This tutorial follows a small binder as its residues are swapped against one target: a protein containing a 4-vinyl reductase (4VR) domain, from the TACK group of archaea. The sequence shown may be only one domain of it.

Target sequence: MERELRVALNVVLACTFGWWRTIALVASRYGLELFESKEWLEVGRGMGLREARGLSELIQGGRSDVERLTEALRSSHWALLEKIKVDVGDREVRFRVYDCTARRALAKWGLEAYRCVDFTASVIEGFLEGLGIEGRAELVYGPPHPPKGELYCEWSIKLKR

The binder is a minibinder of 63 residues: two helices joined by a loop, with a short tail after the second helix.

Starting binder sequence: MKSKWEEFLDKFIDFIEELAEESDVEFDFDNPDDEQEKELDKMADKFAKFMFEVFKKFFGGRF

Here is the predicted structure of the unmutated complex.
């Protein structure tokens, strides 16, 4: 593995686990209330917005919104850090997450009770905004349900046009 | 004039550069051994210490 790629992947991994470690430290001292708040969900929306804006600059012109969303998800931090599957339907994108790094981190630091899907929903809504796509993310499967095999969560992202 | 976010980004970039200096190591992300887990925990703790100060600045009224 090239040195630059190795360093980059390790930094991203460290930041990902560090992110959840930070949440666990704050939660252990002050509880989960902050991370369930509207203000925290807006942080998630902002993260998705900024990532998707960056990815949008890399997507070829002339693509439909469904194609743009699919390409963006396959190039996202989810694709880097998780096992994902993205399936295209009529004005719908199915987004499935397997062997989730976030869930491994939550388990590692005793945060299984945290509803990560509420935060992720906000991230996906921001992602749509960053692509200029009108739509809604709906959770099809996920917490509080246990993983189904390796499937941790599944999203139906329904586009308005 | 620097916004609060621009100040954060400057400090975050400095932190990321420091972290990168320590990140030229081999990881098996799917099945790390004990030494790799310890190193990941160490990196995660450094990140958490940095971010805890950020949380105090942005969400201090809620702590």
């Amino acid at each position: 593995m090239e040195r630059e790629l190795r360093v980059a992947l390790n930094v991203v991994l460290a930041c990902t686990f560090g992110w959840w470690r930070t949440i666990a430290l704050v939660a252990s001292r002050y509880g989960l209330e902050l991370f369930e708040s509207k203000e925290w969900l807006e942080v998630g929306r902002g993260m998705g917005l900024r990532e998707a804006r960056g990815l949008s600059e890399l997507i070829q012109g002339g693509r439909s919104d469904v194609e743009r969303l699919t390409e963006a998800l396959r190039s996202s931090h989810w694709a880097l850090l998780e096992k994902i599957k993205v399936d295209v339907g009529d004005r719908e994108v199915r987004f499935r997450v397997y062997d989730c790094t976030a869930r491994r981190a939550l388990a590692k630091w005793g945060l299984e009770a945290y509803r990560c899907v509420d935060f992720t929903a906000s991230v996906i809504e921001g992602f749509l905004e960053g692509l200029g796509i009108e739509g809604r993310a709906e959770l099809v499967y996920g917490p509080p349900h246990p993983p189904k095999g390796e499937l941790y969560c599944e999203w139906s992202i329904k586009l308005k046009r | 004039m620097k916004s609060k976010w621009e100040e954060f980004l400057d400090k975050f970039i400095d932190f990321i550069e420091e972290l990168a200096e320590e990140s030229d190591v081999e990881f098996d992300f799917d099945n790390p051994d004990d030494e790799q887990e310890k190193e990941l925990d160490k990196m995660a703790d450094k990140f958490a210490k940095f971010m805890f100060e950020v949380f105090k600045k942005f969400f201090g009224g809620r702590f």

The structures here, and the verdicts on them, are all computed from predicted models scored at the binding interface; nothing is measured in a laboratory.

The target's site is mostly helical. Much of it is greasy, with Val11, Leu13, Phe17, Trp19, Val26, Leu34, Trp40 and Val43 among its side chains. Arginines (Arg3, Arg6, Arg21, Arg29, Arg50) add positive charge, while Glu39 and Glu42 add negative charge. Each design below alters the best design so far, so a reader can pause at each heading and swap and guess what follows.

## Design 1: positions 40, 52, 56 and 61

The swaps are p.Leu40Phe/p.Phe52Val/p.Lys56Glu/p.Gly61Asp, all in the binder's second helix. Computed binding goes up against the start, and this becomes the best design so far. The start has no trustworthy predicted pose, so there are no old contacts to compare. In the new model, binder Phe40 packs against the target's Leu13, Ala14 and Phe17, and Val52 rests on Leu25. Glu56 forms a salt bridge with Arg29 and a hydrogen bond to Tyr30, while Asp61 has no lasting contact. Replacing a positive lysine with a negative glutamate near Arg29 probably helps, but the four swaps arrive together and cannot be ranked.

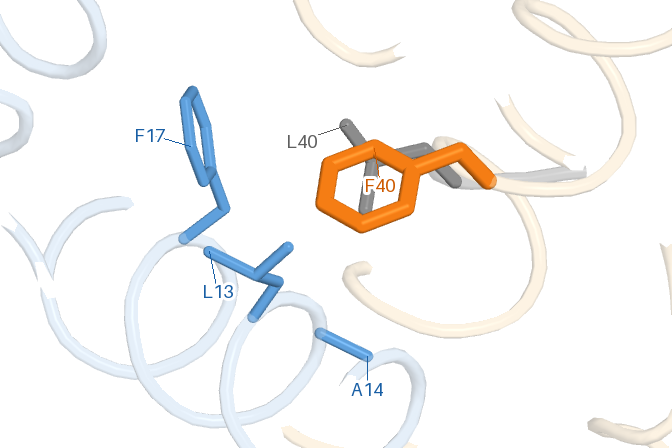
Close-up of p.Leu40Phe, with the old side chain in gray, the new one in orange, and the target's Leu13, Ala14 and Phe17 in blue. These views use one predicted model apiece and draw its polar contacts as dashes; the text follows the consensus of the predictions, so the two can differ.

## Design 2: position 51

The swap is p.Met51Tyr, in the second helix. The predicted effect is strongly negative, and the best design so far stays as it is. Met51 sits against the target's Thr22. With tyrosine there, the model no longer settles on a reliable pose, so no new contacts can be read. A likely reason is that the stiff, bulky ring fits less easily than the flexible methionine.

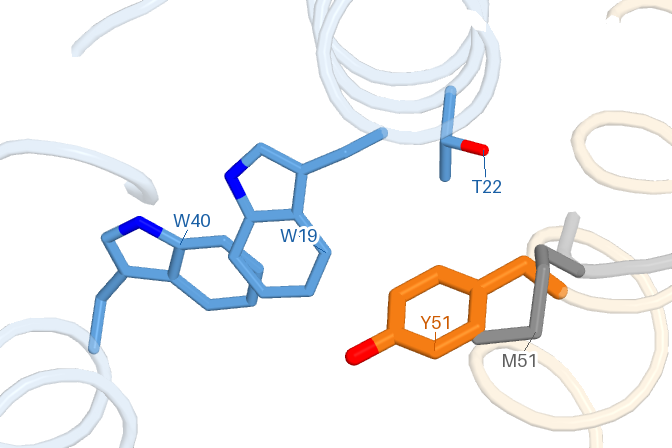
Close-up of p.Met51Tyr, with the target's Trp19, Thr22 and Trp40.

## Design 3: position 59

The swap is p.Phe59Met, near the end of the second helix. By the score it is level with the best design so far, which is kept. Phe59 packs on the target's Leu34, and Met59 holds no lasting contact. Elsewhere, binder Val52 gains Thr22, while Ile16 loses Val11, Ala48 loses Thr22 and Phe55 loses Phe35. These losses look unfavorable, so the contacts don't explain the even result.

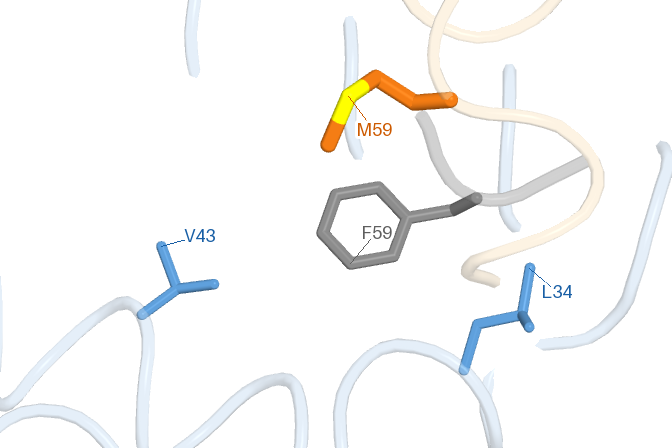
Close-up of p.Phe59Met, with the target's Leu34 and Val43.

## Design 4: positions 29 and 63

The swaps are p.Phe29Gln in the loop and p.Phe63Met at the tail. The pair is inferior by the score, so it is not carried forward. Phe29 packs on the target's Leu13, and its backbone hydrogen-bonds to Arg104. Phe63 lies against Val26, Tyr30 and Leu34. The new model has no dependable pose. Both swaps remove an aromatic ring from a greasy neighborhood, which may matter, but this design cannot say which one costs more.

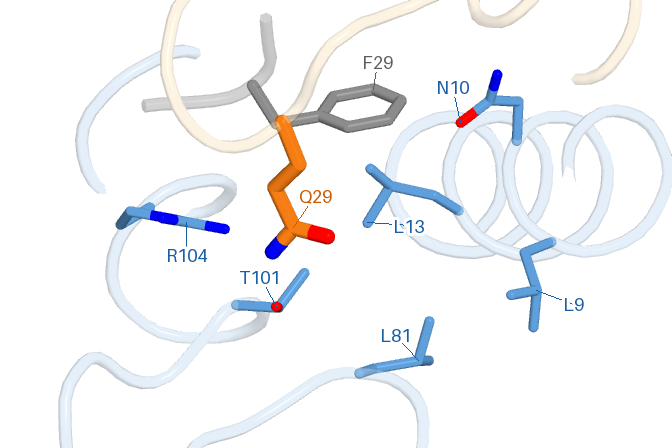
Close-up of p.Phe29Gln, with the target's Leu9, Asn10, Leu13, Leu81, Thr101 and Arg104.

## Design 5: position 12

The swap is p.Phe12Met, in the first helix. Computed binding goes up, and this is now the best design so far. Phe12 has no lasting contact with the target, whereas Met12 packs on Trp19. Binder Trp5 also gains Glu39, Trp40 and Val43. In exchange, Ile16 loses Val11, Ser23 loses a backbone hydrogen bond to Asn10, and Asp24 loses its packing on Arg3. Methionine's flexible, greasy side chain plausibly suits the broad face of a tryptophan.

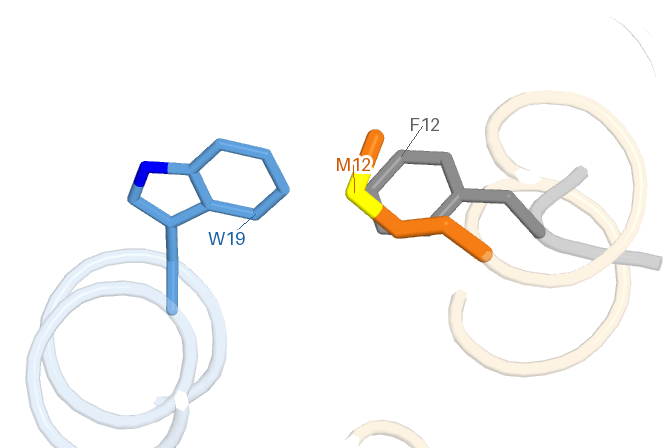
Close-up of p.Phe12Met, with the old binder laid onto the new pose and the target's Trp19 shown.

## Design 6: positions 8 and 48

The swaps are p.Phe8Met in the first helix and p.Ala48Phe in the second. Together they are far inferior by the score, and the best design so far is unchanged. Phe8 packs on the target's Trp19, and the small Ala48 nestles against Gly18 and Arg21. With both replaced, no credible pose emerges. Phenylalanine may be too large for the space alanine fills, though the loss of Phe8's ring could equally be to blame.

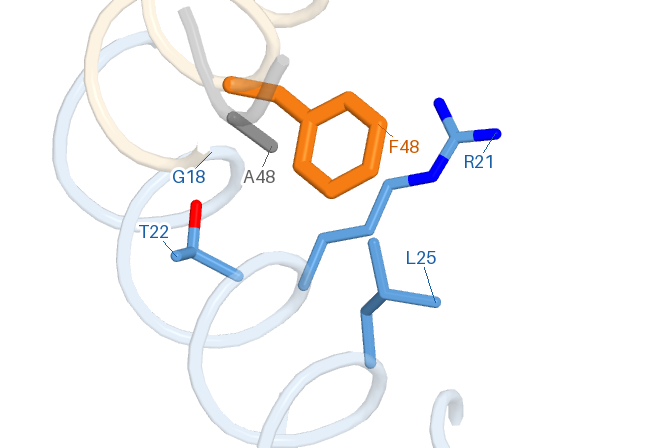
Close-up of p.Ala48Phe, with the target's Gly18, Arg21, Thr22 and Leu25.

## Design 7: positions 26 and 27

The swaps are p.Glu26Tyr/p.Phe27Tyr, side by side in the loop. The predicted effect is negative, and neither is kept. Glu26 makes salt bridges with the target's Arg3 and Arg6; Tyr26 still packs on both but carries no charge to pair with them. Tyr27 keeps Phe27's packing on Asn10 and adds a backbone hydrogen bond to it. Binder Leu9 gains Val43, and Asp24 loses a backbone hydrogen bond to Arg3. The lost negative charge is the likeliest cost, although the two swaps are not separated.

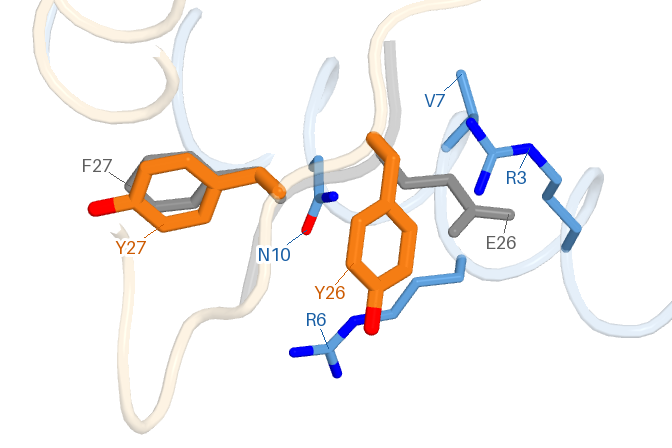
Close-up of p.Glu26Tyr and p.Phe27Tyr, with the target's Arg3, Arg6, Val7 and Asn10.

## Design 8: position 25

The swap is p.Val25Met, also in the loop. It is superior by the score and becomes the best design so far. The backbone of residue 25 hydrogen-bonds to the target's Asn10 before and after. What changes is the side chain: Met25 packs on Asn10 and Val11, which Val25 does not. Asp24 gives up a backbone hydrogen bond to Arg3. The longer greasy side chain probably reaches a surface that valine is too short to cover.

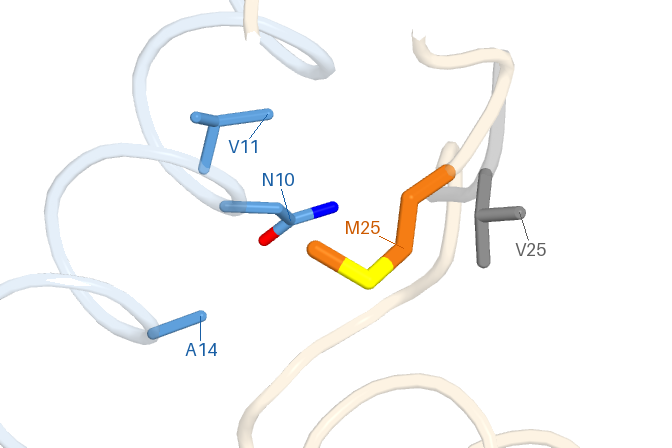
Close-up of p.Val25Met, with the target's Asn10, Val11 and Ala14.

## Design 9: positions 5 and 63

The swaps are p.Trp5Ala in the first helix and p.Phe63Leu at the tail. The predicted effect is positive, and both are carried forward. Trp5 packs on the target's Val43 and Gly46; Ala5 touches Glu42 and Val43 instead. Leu63 keeps Phe63's contact with Tyr30 but drops Leu34. Meanwhile binder Phe59 gains Glu39, Trp40 and Val43. Removing the bulky tryptophan may make room for Phe59, but the share due to each swap is unknown.

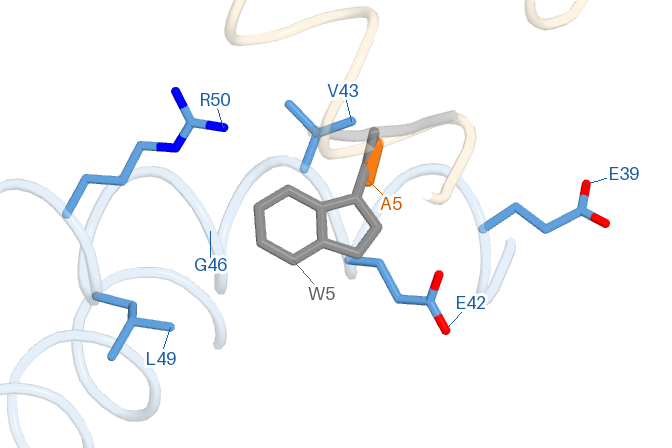
Close-up of p.Trp5Ala, with the target's Glu39, Glu42, Val43, Gly46, Leu49 and Arg50.

## Design 10: positions 23 and 51

The swaps are p.Ser23Asp in the loop and p.Met51Tyr in the second helix. Computed binding goes down sharply, and the best design so far stands. Ser23 only grazes the target's Val7 and Val11, and Asp23 grazes Val7 alone. Tyr51 now has a clear pose, packing on Gly18 and Trp19 as well as Met51's partner Thr22. Binder Phe47 trades Gly18 for Val11 and Ala14, while Ala20 and Met25 both lose Val11. Tyr51's added contacts don't explain the fall, but the same swap alone also does badly in Design 2, so it is a reasonable suspect.

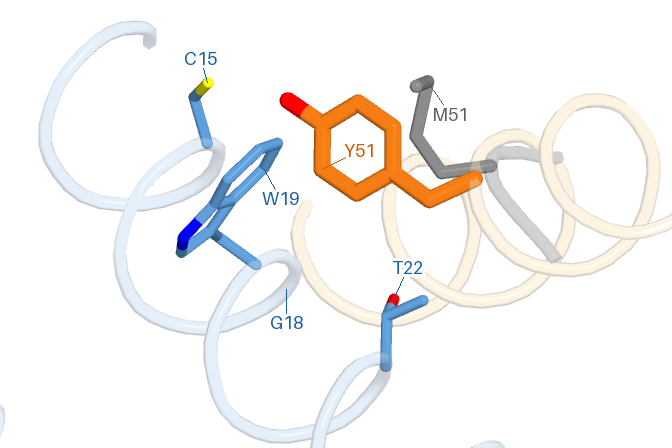
Close-up of p.Met51Tyr, with the target's Cys15, Gly18, Trp19 and Thr22.

## Design 11: position 29

The swap is p.Phe29Glu, in the loop. The score barely distinguishes it from the best design so far, which is retained. Phe29 and Glu29 both pack on the target's Leu13. Around them, binder Phe27 gains packing on Asn10 and Leu13 but loses its backbone hydrogen bond to Asn10. Met25 loses Val11, and Glu26 loses its packing on Arg3. The shared contact with Leu13 may be why so large a change in polarity costs so little.

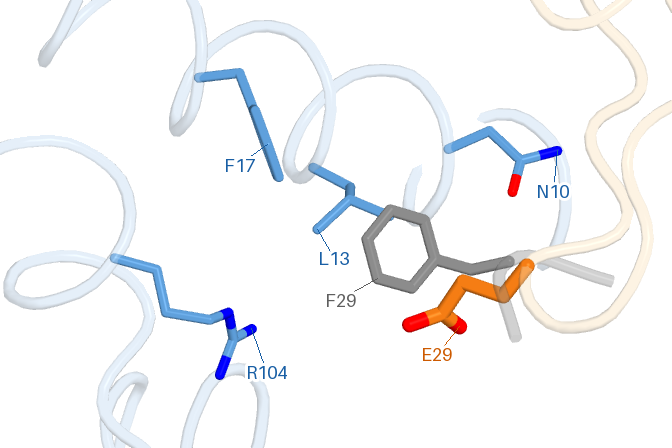
Close-up of p.Phe29Glu, with the target's Asn10, Leu13, Phe17 and Arg104.

## Design 12: positions 8, 9, 40 and 47

The swaps are p.Phe8Pro/p.Leu9Ser in the first helix and p.Phe40His/p.Phe47Ile in the second. The predicted effect is strongly negative, and all four are dropped. Phe8 packs on the target's Trp19, Trp40 and Val43, and Leu9 on Val43, Gly46, Met47 and Arg50; Pro8 and Ser9 keep none of this. Binder Ala5 also loses Glu42 and Val43, and Asp10 loses its salt bridge with Arg50. The second helix suffers less: His40 keeps Leu13, Ala14 and Phe17 and adds a side-chain hydrogen bond to Ala14's backbone, while Ile47 exchanges Trp19 for Ala14 and keeps Cys15 and Gly18. In the loop, Ser23 and Asp24 gain contacts with Val7, Asn10 and Arg3. Proline tends to disrupt helices, which may add to the damage, but the swaps are not isolated.

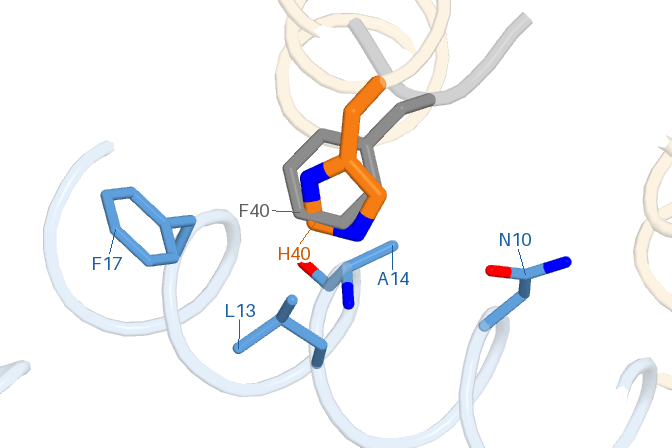
Close-up of p.Phe40His, with the target's Asn10, Leu13, Ala14 and Phe17.

## Design 13: position 23

The swap is p.Ser23Val, in the loop. It is inferior by the score and is set aside. Serine and valine alike only skim the target's Val7 and Val11, so the position's own contacts don't explain the drop. Nearby, binder Ala20 and Met25 lose Val11 and Glu26 loses its packing on Arg3, while Phe27 gains Asn10. The bulkier valine may disturb these neighbors.

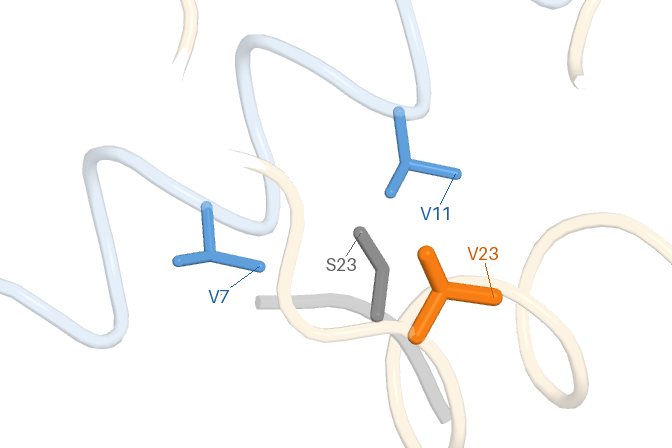
Close-up of p.Ser23Val, with the target's Val7 and Val11.

## Design 14: position 8

The swap is p.Phe8Thr, in the first helix. Computed binding goes down by a large margin, and Phe8 stays. Phe8 packs on the target's Trp19, Trp40 and Val43; Thr8 has no lasting contact. Ala5 loses Glu42 and Val43, and Leu9 loses Val43. New loop contacts, including a salt bridge from Asp24 to Arg6, don't make up for this. Threonine is probably too small and too polar to replace an aromatic ring between tryptophans.

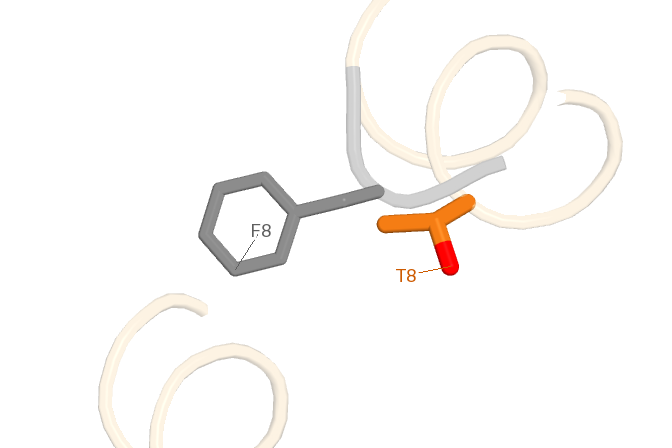
Close-up of p.Phe8Thr, with the old binder laid onto the new pose and no target residue close enough to be drawn.

## Design 15: positions 5 and 59

The swaps are p.Ala5Lys in the first helix and p.Phe59Leu in the second. The pair is far inferior by the score, and the best design so far is untouched. Ala5 packs on the target's Glu42 and Val43, while Lys5 has no lasting contact, despite the opposite charge of Glu42. Phe59 packs on Glu39, Trp40 and Val43; Leu59 only brushes Val26 and Leu34. Phe8 also loses Trp19, Trp40 and Val43, although Asp24 gains Arg3 and Arg6. Leucine's smaller, non-aromatic side chain may fill the space poorly, but lysine could share the blame.

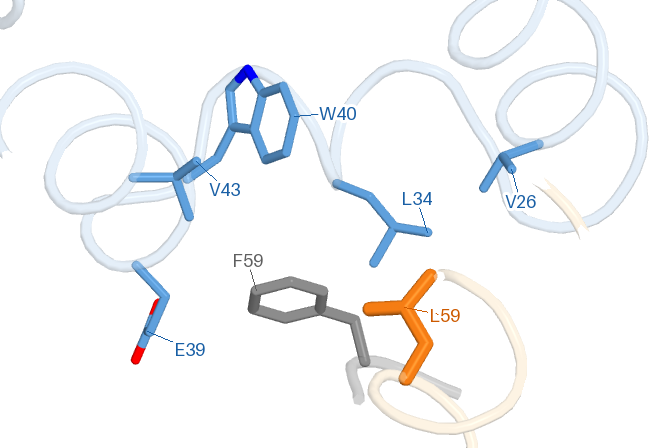
Close-up of p.Phe59Leu, with the target's Val26, Leu34, Glu39, Trp40 and Val43.

## Design 16: positions 20 and 26

The swaps are p.Ala20Ile in the first helix and p.Glu26Asp in the loop. The predicted effect is positive, and both swaps are kept. Ala20 packs on the target's Val11, and Ile20 covers Ala8 as well. Asp26 keeps Glu26's packing and salt bridge with Arg3 and adds a salt bridge with Arg6. Binder Phe27 also gains packing on Asn10. More greasy surface at position 20 and a retained negative charge at 26 both fit the gain, though their shares are unknown.

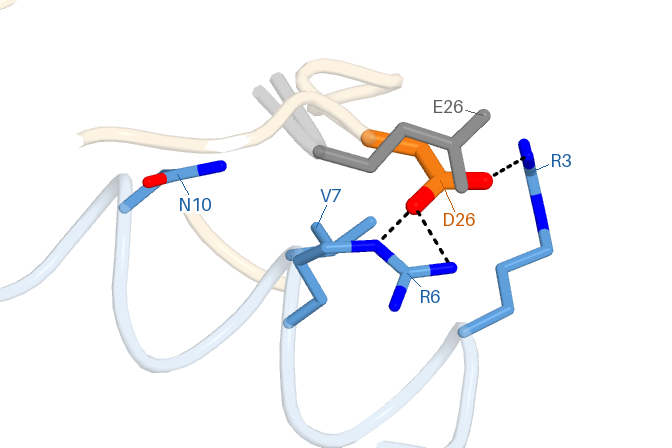
Close-up of p.Glu26Asp, with the target's Arg3, Arg6, Val7 and Asn10.

## The best design overall

Design 16 is the best overall, far superior to the start by the score, with a confidently predicted interface.

Final binder sequence: MKSKAEEFLDKMIDFIEELIEESDMDFDFDNPDDEQEKEFDKMADKFAKFMVEVFEKFFGDRL

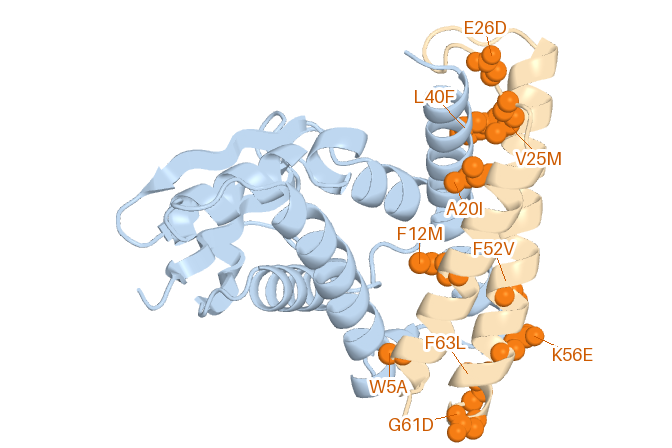
The whole final complex, with the target in pale blue, the binder in pale orange, and side chains that differ from the start as orange spheres.

## What this target wants from a binder

The predictions favor an aromatic anchor at binder position 8, against the target's Trp19, Trp40 and Val43. Threonine alone is far worse there, and methionine and proline also do badly, though in company with other swaps. Phe59 shares Trp40 and Val43 in the final model. Its case is less certain: methionine is neutral in an early design where Phe59 touches only Leu34, and leucine is tested only alongside Lys5.

Flexible, greasy methionine is favored at position 12 against Trp19, at 25 against Asn10 and Val11, and at 51 against Thr22. Tyrosine at 51 is best avoided. Isoleucine at 20 looks helpful over Val11 and Ala8, but it is never tested alone.

Near the target's arginines, the predictions favor negative charge: Asp26 for Arg3 and Arg6, Asp10 for Arg50, Asp41 for Arg21 and Glu56 for Arg29. Only position 26 has acidic and uncharged versions to compare, and always with a second swap.

Small residues seem to suit positions 5, 23 and 48. Valine at 23 is worse by itself; the evidence against lysine at 5 and phenylalanine at 48 comes from paired swaps. Position 29 looks tolerant, since glutamate there is roughly neutral. In short, the predictions favor keeping the aromatic and methionine contacts, matching the arginines with acids, and avoiding bulk where a small side chain already fits.